Side-chain requirements at the interface between a nanobody and a bacterial four-helix bundle protein

The surface covered by the nanobody is a mostly helical patch of a bacterial four-helix bundle protein. It is formed by a helix from the middle of the chain and a segment near the C-terminus, and it mixes exposed aliphatic side chains with polar and acidic ones. All structures and binding effects described here are computed rather than measured.

Target sequence: MSERINSYRDLKVYKKSFDFQQEIYIITKEFPLEERYSLTDQIRRSSRSIGSNIAEAWQKRLYIAHFISKLTDSDGELAETQHWIDTAYACKYISDEKKSKLFIDSEEIGRMLGGMINKPEKFCKENN

Starting nanobody: EVQLVESGGGLVQAGGSLRLSCVASGITVSKVSMAWYRQPPGNERDWVATIKRRIRAYADSVKGRFTVSRDNAKNTLYLQMNSLEPEDTATYYCWDNDNEIWGQGTLVTVSS

Backbone model:
């Protein structure tokens, strides 16, 4: 059964992005206080931006070009978040297992973003 | 001020090819999201293709037949249109997504 999408909140990619950024929030509570205004701040900003760009893309879908552009921005924030996860791992703030889980989740989000970019007409405002 | 000037439209037989050009000034095409739209006679403007950085996306109706590209040295956006069909008849517009600027359009007519 096809699910009706009335809000950006109904998008699977949005839901997964929100859960992902909440996981980052929880994990970063364990980071050293010295990172509060550096790594912790950066990874929280970038991970939260994934979903905010998706929400903006949805609201601007009257023009498919706007939709794609904002999804491309979301994909960029996802890549930046992956960079910060690698950084956190290199600093020994997260375990092998946690890093692997976060990457699996982030890659799933990336595949969803890529699918939407490749078939944007499916998600954009209905004709007339 | 941003200006977009399309060219390359014309009359072509079905199955033929055309390359459209959009010369930009006031922006750097490699640094913004650019798109092609088309307006069939008596209809609304429809999205055709988008290019942003390394990402290229196409409407289902043109996939495999049309290719969007750019020449950064000439600050020009291209649309290579192959295997043209009468349904591709439209005025084609270059769109600067970031500044929300349209070009003036170039007419493509595909005859059977």
């Amino acid at each position: 059964m096809s699910e009706r999408i009335n809000s950006y909140r109904d998008l699977k990619v949005y839901k997964k992005s929100f859960d992902f950024q909440q996981e980052i929030y929880i994990i970063t509570k364990e980071f050293p206080l010295e990172e509060r205004y550096s790594l912790t701040d950066q990874i929280r900003r970038s991970s939260r931006s994934i979903g905010s760009n998706i929400a903006e893309a949805w609201q601007k879908r009257l023009y498919i070009a706007h939709f794609i552009s904002k999804l491309t921005d979301s994909d960029g924030e996802l890549a930046e978040t992956q960079h910060w996860i690698d950084t956190a791992y290199a600093c020994k703030y997260i375990s092998d297992e946690k890093k692997s889980k976060l990457f699996i989740d982030s890659e799933e989000i990336g595949r969803m973003l890529g699918g939407m970019i490749n078939k944007p007409e499916k998600f954009c405002k209905e004709n007339n | 001020e941003v200006q977009l000037v399309e060219s390359g439209g014309g009359l072509v037989q079905a199955g033929g090819s055309l390359r459209l050009s959009c010369v930009a000034s006031g922006i750097t095409v490699s640094k913004v999201s650019m798109a092609w739209y088309r307006q069939p006679p008596g209809n609304e403007r429809d999205w055709v293709a988008t290019i942003k950085r390394r990402i290229r996306a196409y409407a289902d109706s043109v996939k495999g037949r049309f290719t969007v590209s750019r020449d950064n040295a000439k600050n020009t956006l291209y649309l290579q249109m192959n295997s043209l069909e009468p349904e591709d008849t439209a005025t084609y517009y270059c769109w600067d997504n970031d500044n929300e600027i349209w070009g003036q359009g170039t007419l493509v007519t595909v005859s059977s």

Residues are numbered sequentially along each chain, not by an antibody scheme. In the starting model, the binder's framework supplies Tyr37, which lies against target Tyr63 and Ala65, and Trp47, which covers target Ile64, Ile68, Pro120 and Glu121. Lys52 of CDR2 forms a salt bridge with target Asp73, while CDR3 meets target Ala65 and His66. Each mutant is made from, and compared with, the working design, meaning the best design so far.

(1) The mutant p.Thr50His + p.Glu100Asp replaces a CDR2 threonine resting on target Ile68 and a CDR3 glutamate that touches and hydrogen-bonds to target His66. Where these mutations are made, predicted affinity falls, and neither is kept. The mutant cannot be placed reliably on the target. Histidine may crowd Ile68, or the shorter aspartate may fall short of His66, but the effects cannot be separated.

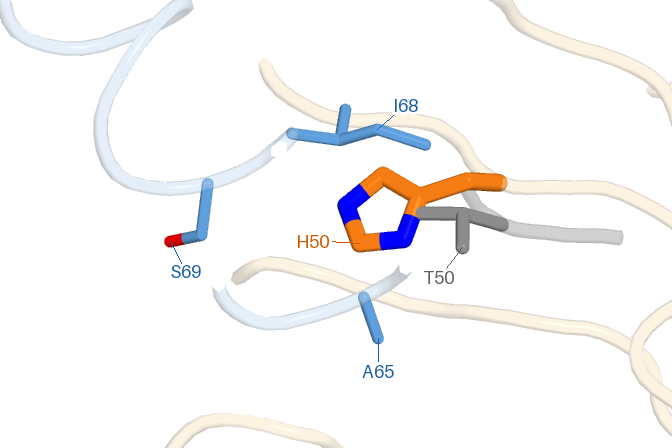
The p.Thr50His site, with the old side chain in gray, the new one in orange, and target Ala65, Ile68 and Ser69 in blue. Dashes in these pictures mark polar contacts in a single prediction; a bond that most other predictions lack is treated as absent in the text.

(2) In p.Tyr58Phe, a CDR2 tyrosine that only grazes target Asn118 gives up its hydroxyl. The computed outcome is no real change in binding, and the working design stands. Phenylalanine makes no persistent target contact, which suggests that the position is peripheral.

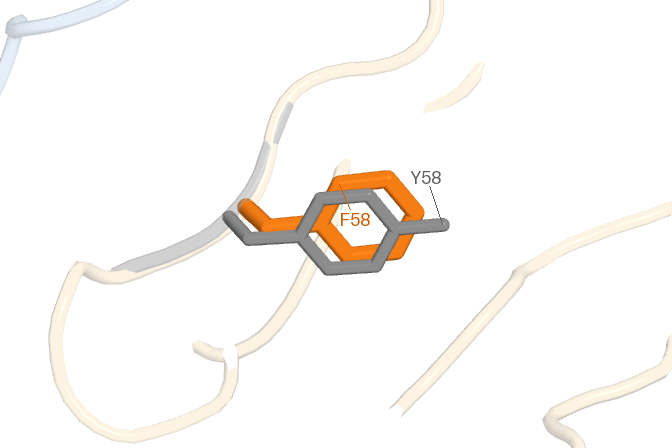
The p.Tyr58Phe site, with no target residue near enough to be drawn.

(3) The mutation p.Asn97Tyr replaces a CDR3 asparagine that lies against target Ala65 and His66 and hydrogen-bonds to the backbone and side chain of the latter. The prediction classes it as affinity-reducing, so Asn97 stays. No dependable bound arrangement emerges, possibly because an aromatic ring needs more room than the helix leaves here.

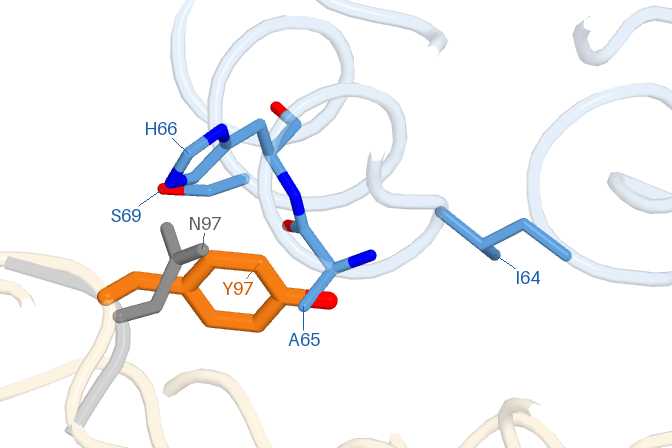
The p.Asn97Tyr mutant laid onto the earlier design's pose, with target Ile64, Ala65, His66 and Ser69.

(4) The mutant p.Ser33Pro + p.Arg53Gly changes a CDR1 serine that brushes target Ala65 and Ser69, and a CDR2 arginine with no stable target contact. Modelled affinity stands above that of the working design, and both mutations are carried forward. Pro33 settles against target Ser69, while Gly53 stays out of contact. Binder Lys52 gains a hydrogen bond to target Thr72, although binder Asn97 and Glu100 lose theirs to the side chain of target His66. Closer packing or an altered loop conformation could be responsible, and neither mutation can be credited alone.

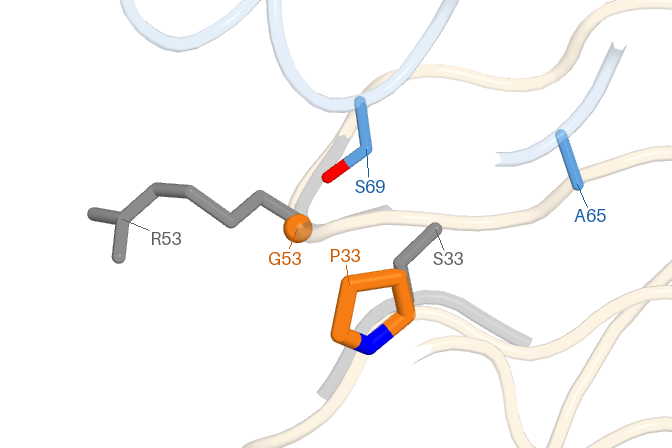
The p.Ser33Pro + p.Arg53Gly sites, with target Ala65 and Ser69.

(5) In p.Ile55Tyr, the residue exchanged is a CDR2 isoleucine in contact with target Thr72. Relative to the working design, this mutant is predicted to bind better, and it is adopted. Tyr55 keeps the Thr72 contact, extends to target Asp75 and Ile117, and hydrogen-bonds to Asp75. Tyrosine probably suits this mixed surface because its ring covers nonpolar atoms while its hydroxyl reaches a carboxylate.

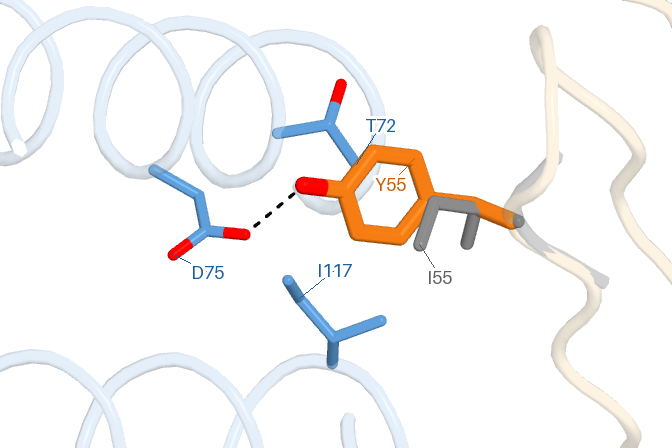
The p.Ile55Tyr site, with target Thr72, Asp75 and Ile117.

(6) The mutant p.Tyr55Asp + p.Asn97Thr replaces both the tyrosine spanning target Thr72, Asp75 and Ile117 and the asparagine on target Ala65 and His66. With this pair in place, predicted affinity drops steeply, and the working design is retained. Asp55 scarcely reaches Thr72. Thr97 preserves the packing and a hydrogen bond from its own backbone to His66, but not the bond to that residue's backbone, and binder Glu100 regains its bond to His66. The contacts point to position 55 as the likelier cause, though this mutant does not isolate it.

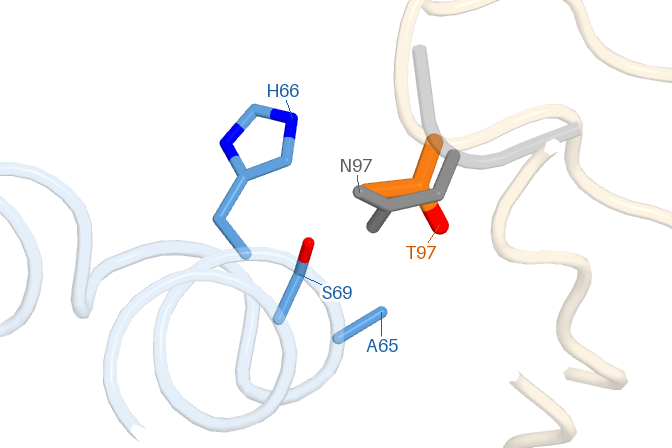
The p.Asn97Thr site, with target Ala65, His66 and Ser69.

(7) In p.Tyr55Ile + p.Asn97Asp, the tyrosine bonded to target Asp75 reverts to isoleucine, and the asparagine beside target His66 becomes an acid. The predicted outcome is a large loss of binding, and the pair is discarded. Ile55 reaches only target Thr72. Asp97 still touches target Ala65 and His66 and hydrogen-bonds to the latter, but binder Glu100 no longer rests on that histidine. Both the reduced coverage at 55 and the new charge at 97 may contribute.

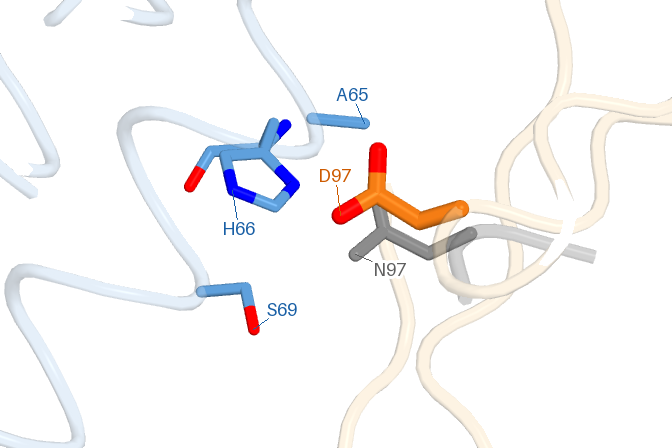
The p.Asn97Asp site of the double mutant, with target Ala65, His66 and Ser69.

(8) The mutation p.Asn97Asp is now made alone, turning the amide against target Ala65 and His66 into a carboxylate of similar shape. It is computed to be strongly affinity-reducing and is not kept. Asp97 retains the packing and still hydrogen-bonds to His66, and binder Glu100 gains a bond to the same residue, so the contacts do not explain the loss. One possibility is the cost of stripping water from a charged group as the interface closes.

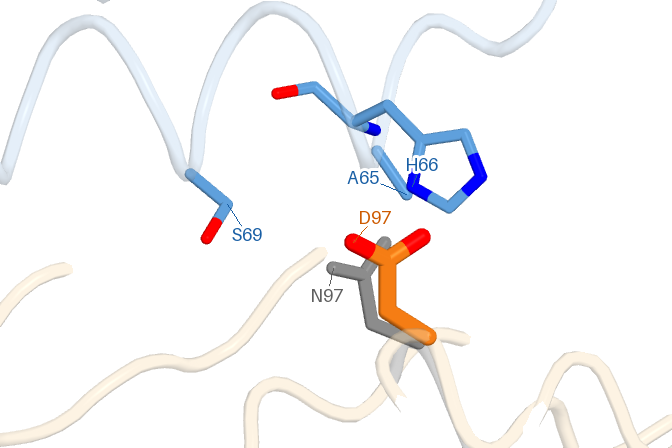
The p.Asn97Asp site of the single mutant, with target Ala65, His66 and Ser69.

(9) With p.Tyr55His, a smaller aromatic ring replaces the one covering target Thr72, Asp75 and Ile117. Expected affinity lies far below that of the working design, which keeps Tyr55. His55 contacts only Thr72, and binder Pro33 loses its packing against target Ser69. Aromatic character alone appears insufficient, presumably because histidine lacks the reach of tyrosine and its hydroxyl.

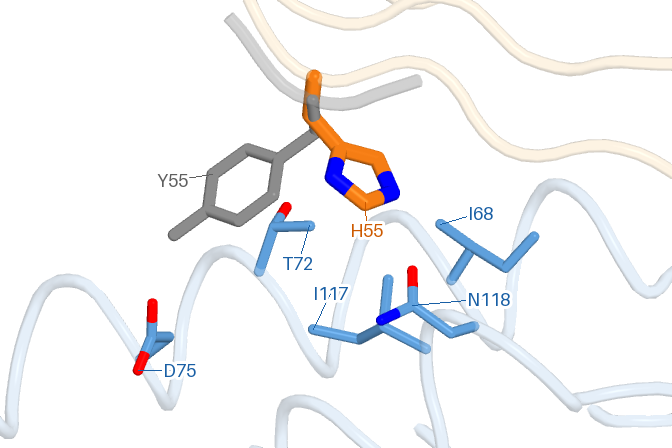
The p.Tyr55His site, with target Ile68, Thr72, Asp75, Ile117 and Asn118.

(10) The mutation p.Ala59Leu enlarges a CDR2 alanine in marginal contact with target Glu121. Compared with the working design, the mutant is predicted to bind worse, and it is set aside. Leu59 engages Glu121 no more than alanine does, while binder Trp47 loses its contact with that residue. Binder Asp60 is no longer close to the like charge of Glu121, but any relief seems too small to compensate. The added bulk may disturb neighbouring packing while supplying none of its own.

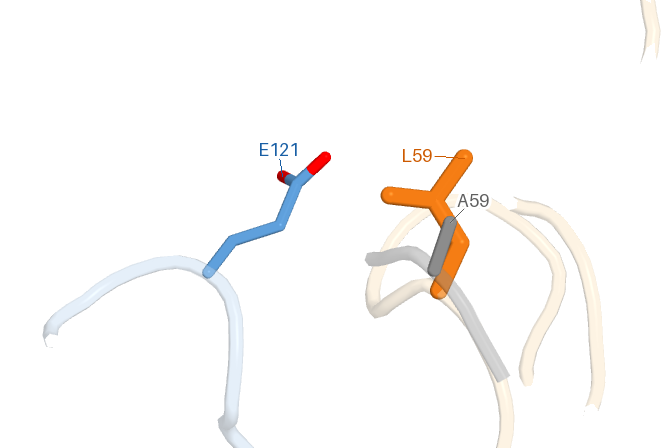
The p.Ala59Leu site, with target Glu121.

(11) In p.Asn97Arg, a long cationic side chain replaces the asparagine on target Ala65 and His66. Where this mutation is made, modelled affinity falls sharply, and the working design is unchanged. No trustworthy pose is obtained, so new contacts cannot be assigned. Together with the tyrosine and aspartate mutants, the result suggests a site that accepts neither bulk nor charge.

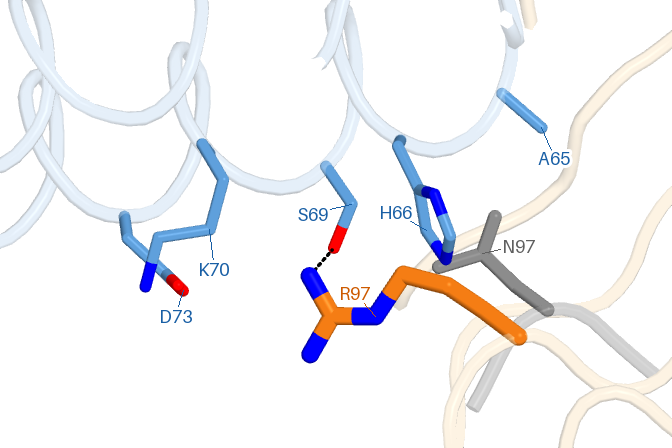
The p.Asn97Arg site, with target Ala65, His66, Ser69, Lys70 and Asp73.

(12) The mutant p.Tyr58Glu + p.Asn97Pro alters the tyrosine skimming target Asn118 and the asparagine against target Ala65 and His66. The predicted outcome is essentially unchanged binding, and neither mutation is carried forward. Glu58 has no lasting target contact, while Pro97 rests on Ala65 and keeps a backbone hydrogen bond to His66. Binder Tyr37 picks up packing with target Tyr63 and a bond to the backbone of target Ile64, and binder Thr50 meets Ala65. A compact nonpolar residue thus seems acceptable at 97, although the mutations could be offsetting each other.

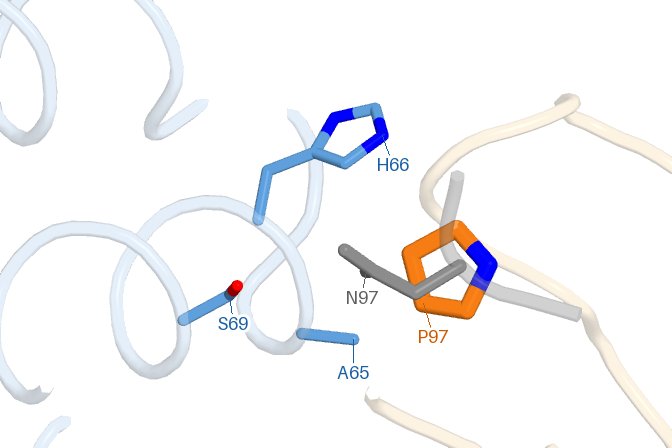
The p.Asn97Pro site, with target Ala65, His66 and Ser69.

(13) In p.Tyr55Leu + p.Arg56Tyr, the tyrosine on target Thr72, Asp75 and Ile117 is exchanged along with the adjacent arginine, which lightly touches target Asn118. The pair is predicted to be strongly affinity-reducing and is dropped. Leu55 holds only Ile117, Tyr56 finds no consistent partner, and binder Pro33 no longer presses on target Ser69. A tyrosine at the next position apparently cannot stand in for Tyr55, though removing the arginine may also matter.

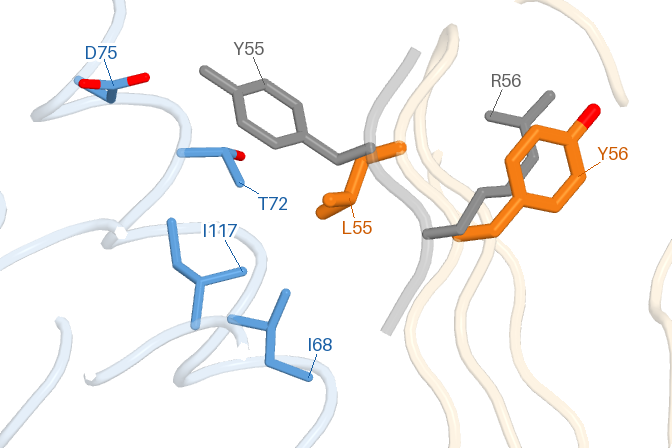
The p.Tyr55Leu + p.Arg56Tyr sites, with target Ile68, Thr72, Asp75 and Ile117.

(14) The mutation p.Asn97Val puts a small branched hydrocarbon in place of the amide that touches target Ala65 and His66 and bonds to the His66 backbone. Predicted affinity stands above that of the working design, and Val97 is adopted. Valine gives up that bond but retains the packing and the hydrogen bond made by its own backbone. Binder Trp95 now lies against Ala65 and His66, and binder Tyr37 against target Tyr63. A compact, uncharged side chain probably lets these aromatic neighbours close onto the target, outweighing the lost polar contact.

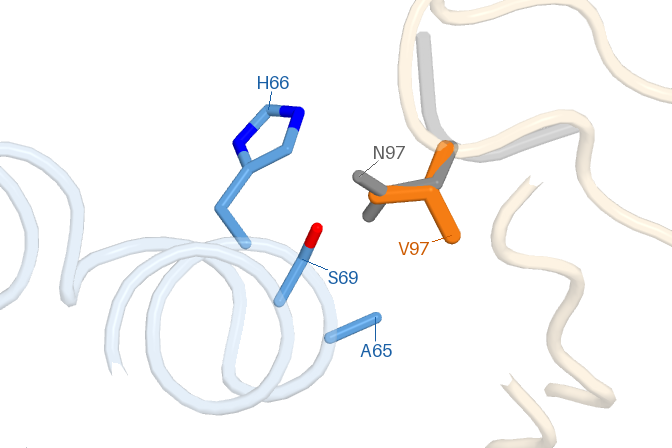
The p.Asn97Val site, with target Ala65, His66 and Ser69.

(15) With p.Ala57Asp, a carboxylate is added to a CDR2 alanine at the fringe of target Ile68 and Ile117. Relative to the working design, the mutant is expected to bind much worse, so Ala57 remains. Asp57 presses against Ile68, and binder Tyr55 loses its packing with target Asp75. The likely penalty comes from placing a charge against aliphatic side chains, compounded by disturbance of the tyrosine.

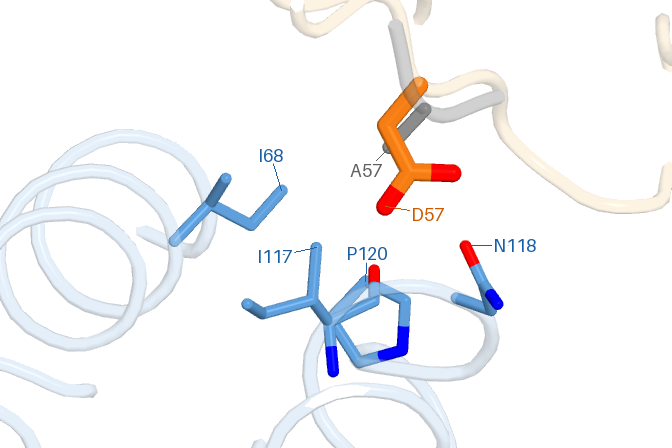
The p.Ala57Asp site, with target Ile68, Ile117, Asn118 and Pro120.

(16) In p.Val97Tyr, an aromatic residue replaces the valine seated on target Ala65 and His66. With this change, computed affinity declines steeply, and valine is kept. As with the earlier tyrosine at this position, the complex cannot be modelled with confidence. The repetition supports the inference that space here is limited.

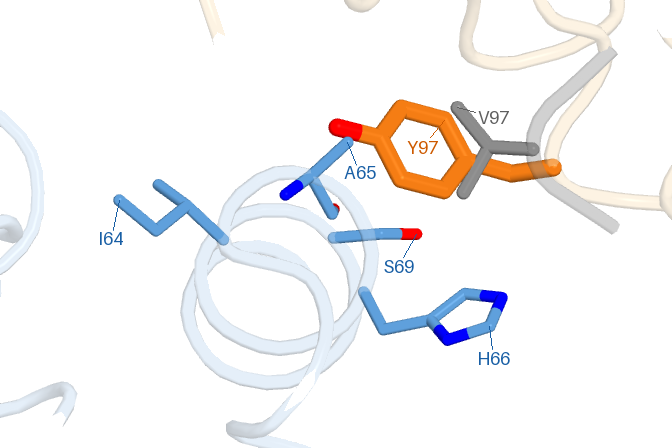
The p.Val97Tyr mutant laid onto the earlier design's pose, with target Ile64, Ala65, His66 and Ser69.

(17) The mutation p.Tyr55Asp, this time alone, replaces the ring lying across target Thr72, Asp75 and Ile117. The modelled outcome is a large loss of binding, and the working design stands. Asp55 makes only glancing contact with Thr72. The mutation is therefore damaging without an accompanying change at 97, probably because it removes both packing and a hydrogen bond while bringing an acid toward target Asp75.

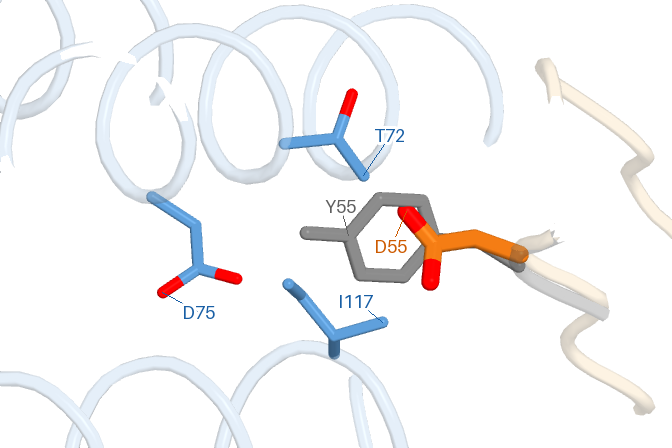
The p.Tyr55Asp site, with target Thr72, Asp75 and Ile117.

(18) In p.Trp95Asn, a small amide replaces the CDR3 tryptophan that covers target Tyr63, Ala65 and His66. The prediction marks it as affinity-reducing, and Trp95 is retained. Asn95 makes no sustained target contact, and binder Tyr37 loses its packing with Tyr63. The broad indole seems both to contribute surface directly and to support the neighbouring framework contact.

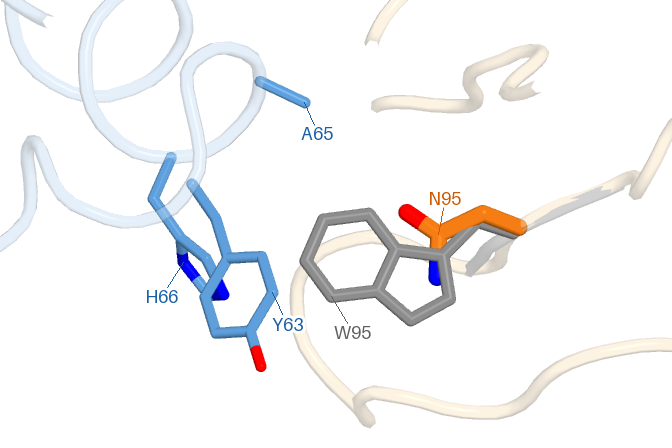
The p.Trp95Asn site, with target Tyr63, Ala65 and His66.

(19) The mutation p.Ala59Phe adds a phenyl ring to the alanine that just reaches target Glu121. Against the working design, the mutant is predicted to bind worse, and it is not adopted. Phe59 remains in only marginal contact, and binder Trp47 again loses its packing with Glu121. The agreement with the leucine mutant suggests that bulk here, aliphatic or aromatic, interferes with the framework contact.

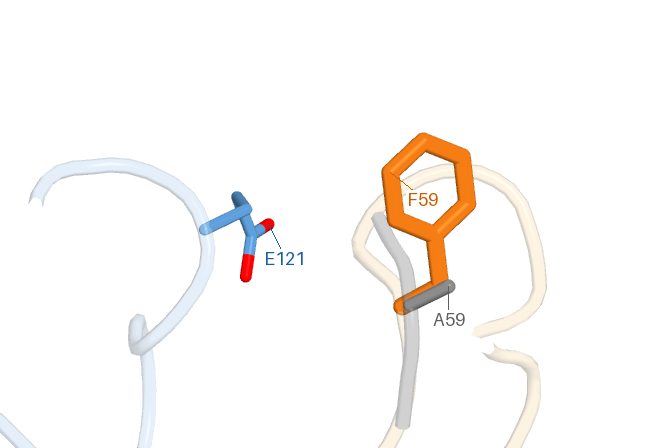
The p.Ala59Phe site, with target Glu121.

The best design overall is p.Ser33Pro + p.Arg53Gly + p.Ile55Tyr + p.Asn97Val. It is predicted to bind far better than the starting nanobody, and its interface is modelled with confidence.

Final nanobody: EVQLVESGGGLVQAGGSLRLSCVASGITVSKVPMAWYRQPPGNERDWVATIKGRYRAYADSVKGRFTVSRDNAKNTLYLQMNSLEPEDTATYYCWDVDNEIWGQGTLVTVSS

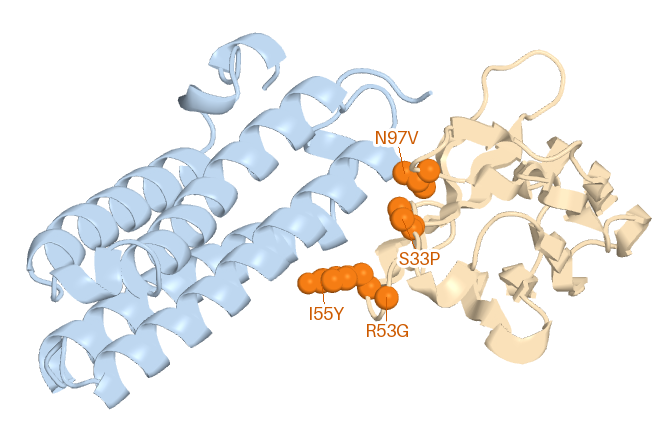
The whole final complex, with the target in pale blue, the binder in pale orange and the side chains that differ from the start as orange spheres.

For this target, the predictions favor a binder with tyrosine at 55, long enough to span target Thr72 and Ile117 and to hydrogen-bond to Asp75. At binder position 97, facing target Ala65 and His66, they favor a compact, uncharged residue, valine being the best of those tried, with the broad ring of Trp95 alongside. Binder Pro33 and Gly53 are supported only as a pair. The modelled interface also rests on the binder's framework aromatics Tyr37 and Trp47 and on the salt bridge from its Lys52 to target Asp73, although no mutant tests these directly. Binder position 58 appears tolerant.

The predictions disfavor shorter side chains at binder position 55, bulky or charged ones at 97, an acid at 57 beside the target's isoleucines, and large residues in place of Ala59. Added size is favored where it reaches new target surface with matching chemistry, and small side chains are favored where they appear to leave the binder's aromatic residues free to lie against the target.